Side-chain edits in a minibinder against an HTH arsR-type domain-containing protein

The target is an HTH arsR-type domain-containing protein with the sequence: MDDDAVFRALADASRRLLLDRLHERNGQTLVQLCAGLDMTRQAVAKHLALLEYANLISTRRQGREKLHFLNVAPINEIAERWIGKFERPQLPVPSELKHALEHPDGEPTE

The starting design is a 78-residue minibinder: SNFANLPPEERRRIARFLATVSKGLFRAALKAVGGDAEAALQALLSGVDAIMPPPSHREDRETFRNQIRRAYEEYLNQ

Predicted starting complex, target first:
């Protein structure tokens, strides 16, 4: 996993806006994601390609349409590696907080 | 999970742990964005919000966001 690509992708306000839109309604086409933005379709497509390269979105074809889906897995993986670094030498972290950092909203907790 | 309900000593220990993690994450993000500290800050805040989205985990999310902001401020004051 390329952590630098994830950080660079998140460093741009337009890309963060697109991720927010997918958070609110997942599974959108390029045209839907462009609606109401003061950006060209070409610029939005470039941002989506950068997000896909960082694995922050995934895509799926449905008929002739390409749908874009938010993927938080790379962010969770970065957080898990950094937490793991600092749990040595056995620094205590309450399990509720550790679990929240490892399992974002949308995952069941046990 | 309710960070605010923990004993004060436990909350302080978690805060120190998160401060350490946040400093490390900030340095990694800073390197990735070529030293642009504000870009690094915004990238990390966006990442926290993505894995802890509103309305859930508000106290935990804000605690982590605040530790990231402190790492940024400490960097600026060096």

All structures and outcomes described here are computed predictions, unverified by measurement.

1. Per the model, A39L with G47T probably impairs recognition of the target severely relative to the starting design, which is the reference until a variant surpasses it. In binder helix 2, A39 grazes target A11, and G47 grazes target L10 and I75. The variant cannot be placed reliably on the target. Larger side chains may not fit here, although neither edit is tested alone.

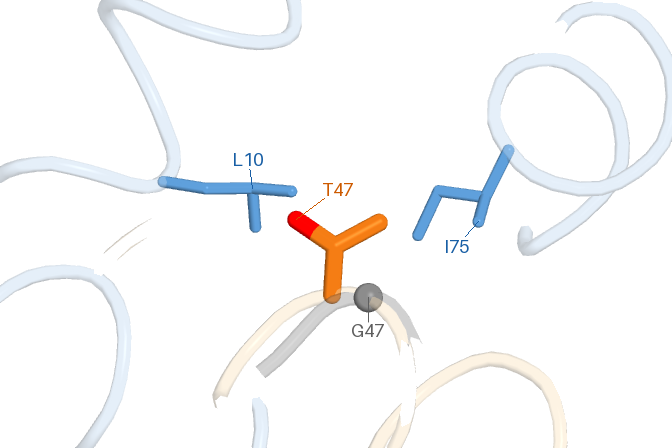
G47T overlaid on the reference pose, with the old residue in gray, the new side chain in orange and target L10 and I75 in blue. In every panel, a dashed line is a polar contact in that particular model; only those that persist from model to model count as bonds in the text.

2. On a first reading of the prediction, D60Q seems binding-neutral and is not carried forward. The aspartate, in binder helix 3, has no stable target partner, and the glutamine only brushes target A100. Exchanging a charge for a neutral polar group apparently adds little.

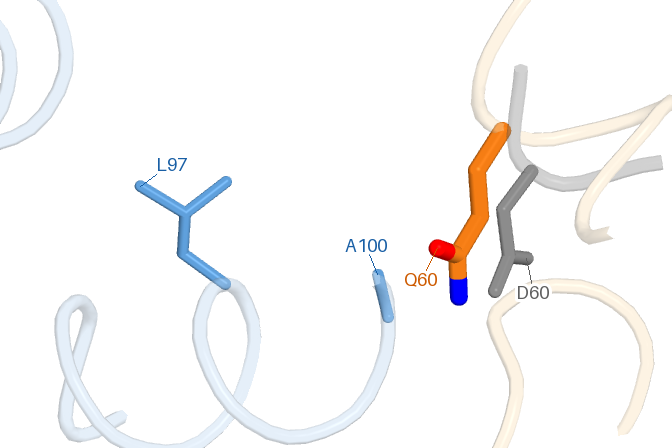
D60Q near target L97 and A100.

3. Set against the reference, V21I is predicted to underperform by a wide margin. The valine in binder helix 1 rests on target F86. Isoleucine keeps that contact and reaches target I83, while binder A43 loses target A11. The extra methyl group may crowd an already close fit, so an added contact need not be a benefit.

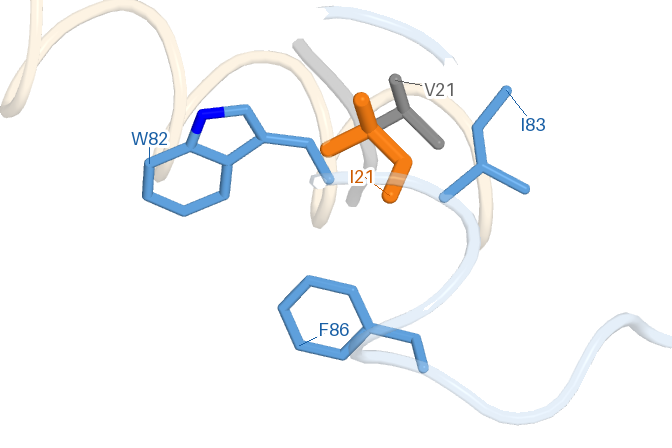
V21I beside target W82, I83 and F86.

4. According to the model, R13W with I51Y probably weakens recognition greatly. R13, in binder helix 1, has no persistent contact, whereas I51, in helix 2, lies against target I75 and N76. No dependable pose emerges. A tyrosine ring may be too large for the isoleucine's site, but the tryptophan could also contribute.

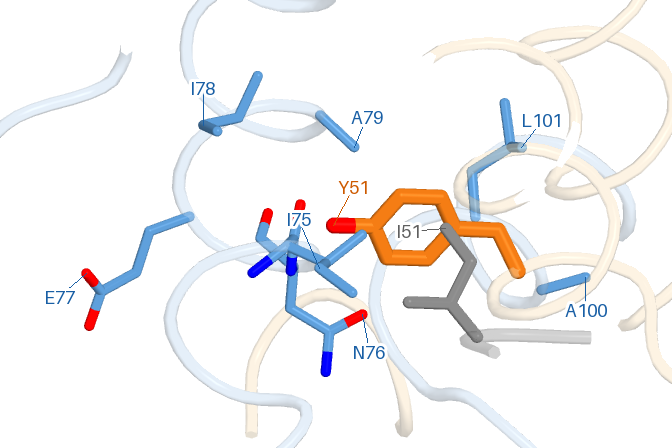
I51Y overlaid on the reference pose, among target residues including I75, N76 and A79.

5. At first pass, A32T with A43K seems to hurt predicted binding badly. A32, in binder helix 1, meets target D4 and F7, and A43, in helix 2, meets target L10 and A11. The model finds no convincing placement for the variant. Alanine lets helices approach closely, which either a branched threonine or a long, charged lysine could prevent.

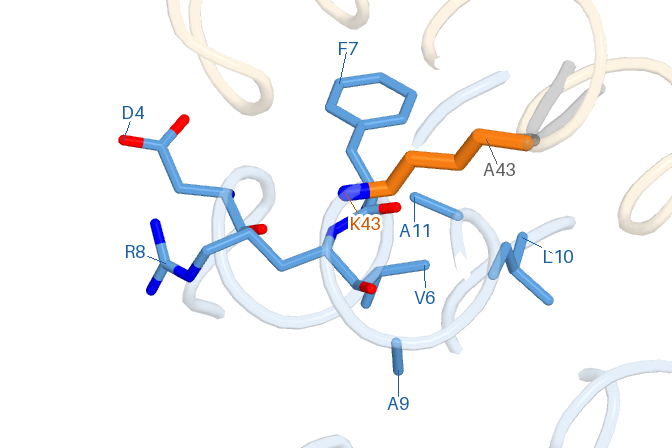
A43K overlaid on the reference pose, near target residues including F7, L10 and A11.

6. In the computed comparison, P53S falls far below the reference. This binder loop proline sits against target H23. Serine retains the contact and adds a hydrogen bond to it, but the pose moves, with binder F3 gaining target A100 and binder A43 losing target A11. The proline's rigidity plausibly matters more than the new bond.

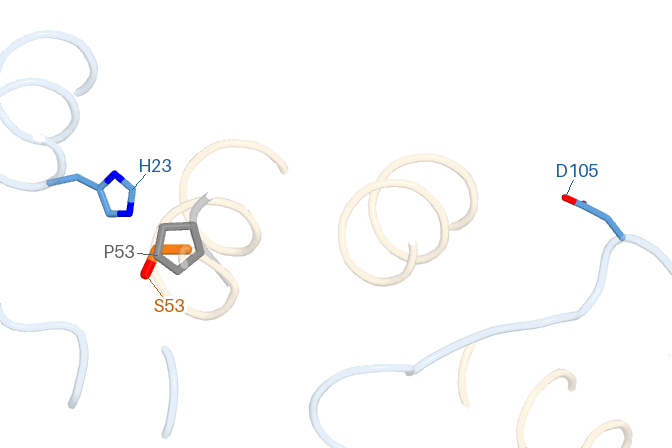
P53S with target H23 and D105.

7. Per the model, T20P with V21I probably impairs recognition severely. In binder helix 1, proline keeps the threonine's contact with target F86, and isoleucine extends the valine's reach from F86 to target W82 and I83. The binder shifts, and its F17 loses target I83. Since V21I alone incurs a large penalty, this variant says little about the proline.

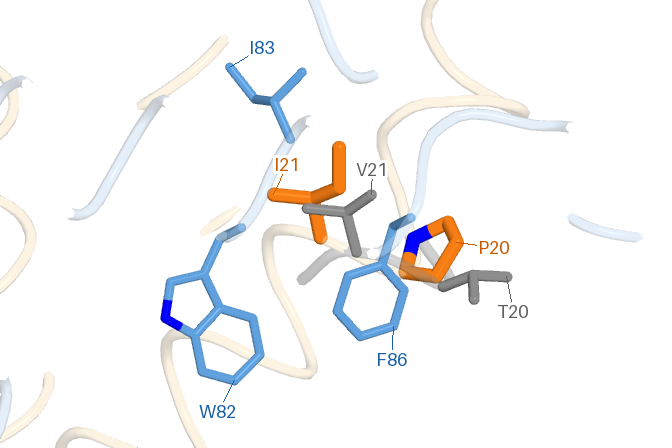
V21I and T20P against target W82, I83 and F86.

8. A first look at R13K with Q42R suggests a large loss of predicted binding. R13, in binder helix 1, has no regular partner, while Q42, in helix 2, leans on target R16. The variant has no trustworthy pose. Repulsion between the new arginine and target R16 is a reasonable explanation, though the pairing leaves it unproven.

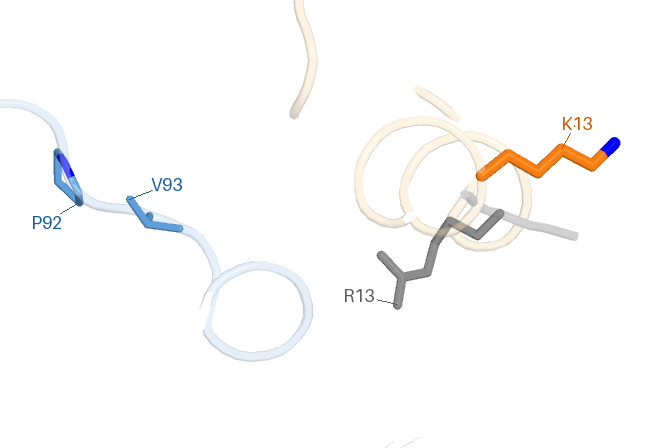
R13K near target P92 and V93.

9. Against the reference, V33W with I51L is predicted to fare far worse. V33, in binder helix 1, lightly touches target F7, R8 and A11, and I51, in helix 2, contacts target I75 and N76. The modelled complex becomes uncertain. Tryptophan may overfill the first site, or leucine's different branching may fit the second poorly.

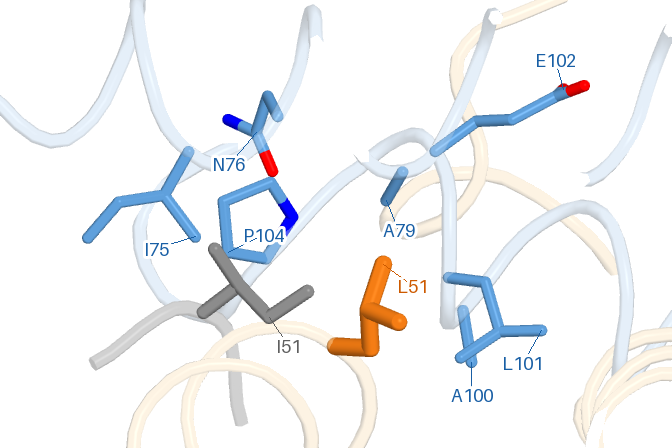
I51L overlaid on the reference pose, among target residues including I75, N76 and A79.

10. The model indicates that F17W with G24N probably leaves recognition intact, and neither edit is retained. In binder helix 1, F17 contacts target I83, F86, E87 and V93. Tryptophan instead lies against target I83, R88 and P89 and hydrogen-bonds to the E87 backbone. Asparagine meets target W82 and F86, where glycine only skimmed W82, while binder A28 loses target F7. These gains and losses may cancel.

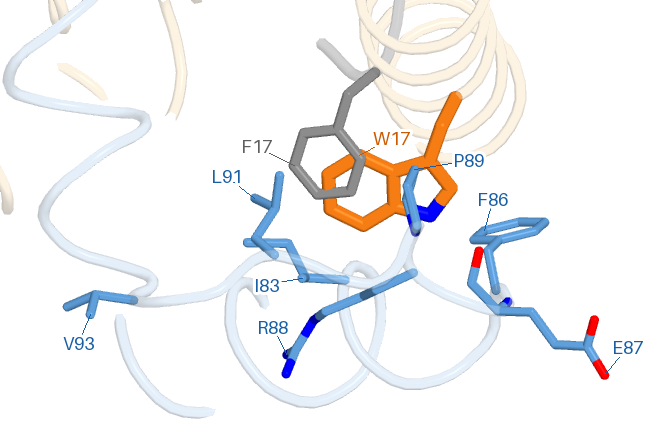
F17W among target residues including I83, F86, E87, R88 and P89.

11. On a first reading, R12E seems neutral for predicted binding, so the reference stands. Neither side chain at this binder helix 1 position engages the target steadily, which may explain why charge reversal is tolerated. Binder E10 gains target P92, and binder A43 loses target A11. That same loss is therefore unlikely to explain variants 3 and 6 by itself.

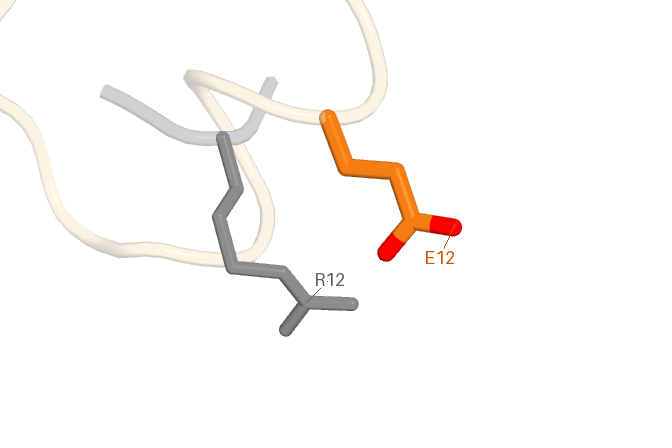
R12E, with no target residue close enough to be drawn.

12. Set against the reference, L25Y is predicted to underperform greatly. The leucine in binder helix 1 rests against target W82, and with tyrosine the binder has no reliable placement. A flexible aliphatic side chain seems to suit this aromatic surface better than a longer, rigid ring with a polar tip.

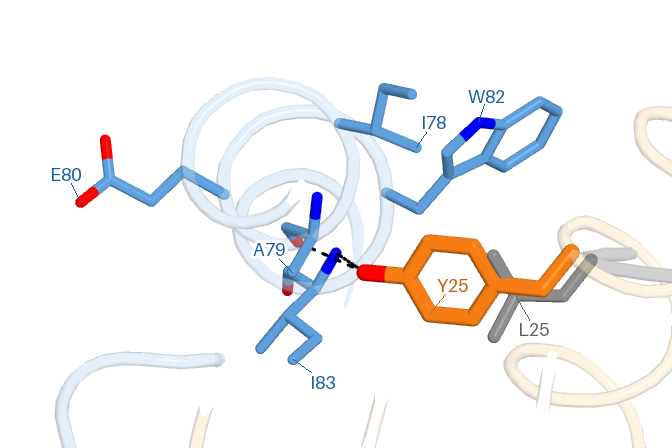
L25Y near target residues including I78, A79, W82 and I83.

13. Per the model, L6F with R13K probably leaves recognition unchanged, and the pair is not adopted. Neither original residue has a stable contact. The phenylalanine, in a binder loop, brushes target V93 and L97, and the lysine, in helix 1, brushes target P89 and Q90. As the pose shifts, binder E10 gains target P92 and binder A43 loses target A11. Tolerance of R13K here points toward Q42R as the liability in variant 8.

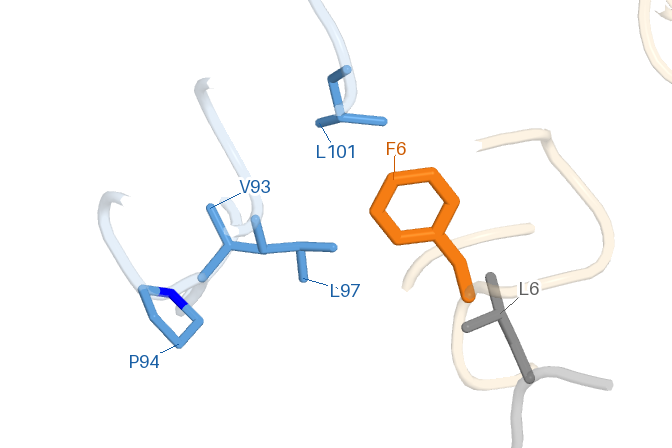
L6F near target V93, P94, L97 and L101.

14. At first pass, Q42E seems to hurt predicted binding severely. Both side chains at this binder helix 2 position lie against target R16, with no salt bridge appearing despite the now opposite charges. The pose moves, and binder A43 loses target A11. These contacts do not explain so large a penalty.

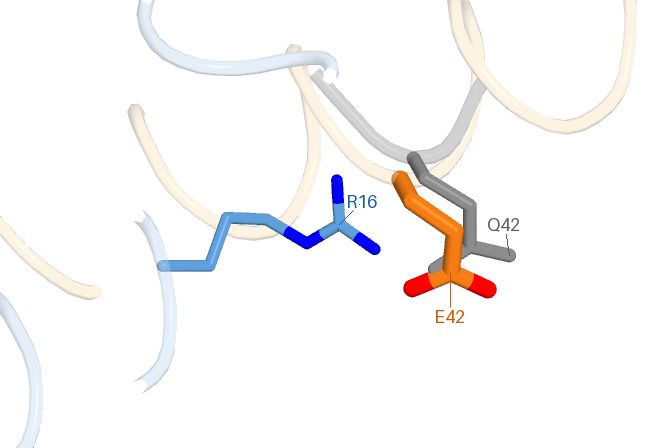
Q42E beside target R16.

15. In the computed comparison, G24D with A28H stands far below the reference. In binder helix 1, aspartate replaces a glancing contact with target W82 by packing against W82 and F86 and forming a salt bridge with target K85. Histidine keeps the alanine's contacts with target F7 and W82 and hydrogen-bonds to target D4. The pose shifts: binder L25 gains target F7, the binder P54 backbone hydrogen-bonds to target H23, and binder A43 loses target A11. The cost of burying polar groups against aromatic rings may outweigh the new bonds.

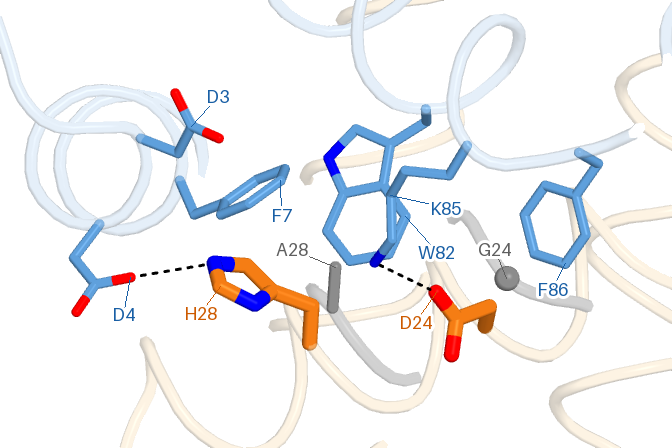
A28H and G24D with target D3, D4, F7, W82, K85 and F86.

16. According to the model, A50L probably enhances recognition, and this variant becomes the reference. The alanine in binder helix 2 scarcely reaches target V72 and I75, whereas leucine settles against target L19, H23, L70 and I75. The pose adjusts, with binder V21 gaining target W82 and binder A43 losing target A11. Leucine appears to fill a largely hydrophobic patch that alanine leaves uncovered.

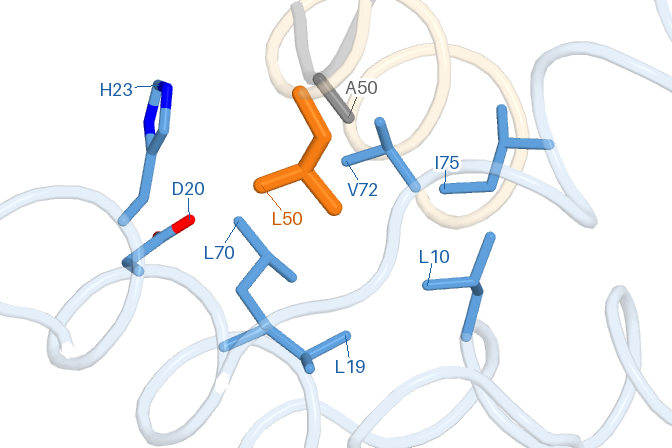
A50L among target residues including L19, H23, L70, V72 and I75.

17. A first look at A43R, added to the A50L reference, suggests a large loss of predicted binding. The alanine in binder helix 2 sits against target L10, and arginine leaves no credible pose. This isolated edit supports the inference from variant 5 that a long, positively charged side chain fits poorly here.

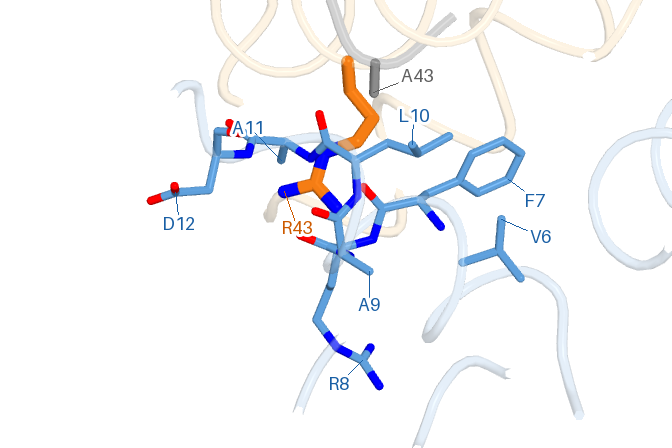
A43R overlaid on the reference pose, near target residues including F7, R8, L10 and A11.

18. Set against the A50L reference, T20P with D60L is predicted to outperform it, and both edits are kept. Proline preserves the threonine's contact with target F86 from binder helix 1. In helix 3, leucine lies against target E96 and L97, where aspartate had no stable partner. The pose shifts, bringing binder L6 and I14 onto target E96 and the like-charged binder E10 close to it. Binder F17 loses target E87, and binder L50 loses target H23. New nonpolar packing at position 60 would fit the neutral result of the polar D60Q, but neither edit is isolated, so the gain belongs to the pair.

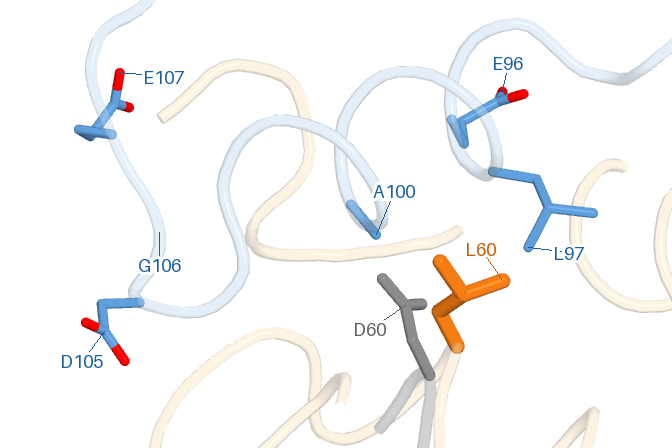
D60L near target residues including E96, L97 and A100.

The best design overall carries T20P, A50L and D60L and is predicted to be far better than the start, with a confidently modelled interface. Its sequence is: SNFANLPPEERRRIARFLAPVSKGLFRAALKAVGGDAEAALQALLSGVDLIMPPPSHRELRETFRNQIRRAYEEYLNQ

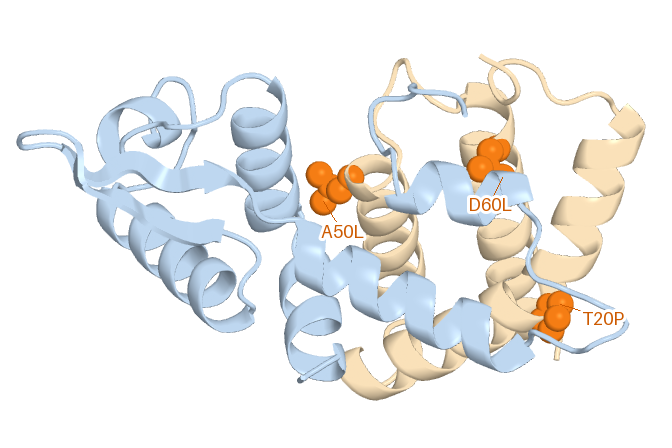
The whole final complex, with the target in pale blue, the binder in pale orange and the side chains from T20P, A50L and D60L as orange spheres.

The predictions favor a closely fitted, mostly nonpolar interface. In binder helix 1, an aromatic residue at position 17 covers target I83, F86, the L91–P94 loop and L97. Binder P20, V21 and L25 cover the target's W82 and F86 patch, with valine preferred to isoleucine at 21 and leucine to tyrosine at 25. Binder A28, A29 and A32, together with L44 from helix 2, surround target F7.

Along binder helix 2, the model favors alanine at 43 against target L10, leucine at 50 against target L70 and I75, and retention of isoleucine at 51 against target I75 and N76. Further along, it prefers proline to serine at 53, beside target H23. Leucine at 60, against target E96 and L97, is favored in combination with proline at 20.

The predictions disfavor a long, charged side chain at binder position 43 and replacement of Q42 by glutamate or, less certainly, arginine. Paired edits also suggest caution with added bulk at 32, 33, 39 and 47, altered shape at 51, and the polar combination of G24D and A28H. New hydrogen bonds or salt bridges are not sufficient in this series. The predicted gains accompany hydrophobic side chains placed where the binder previously made little or no contact.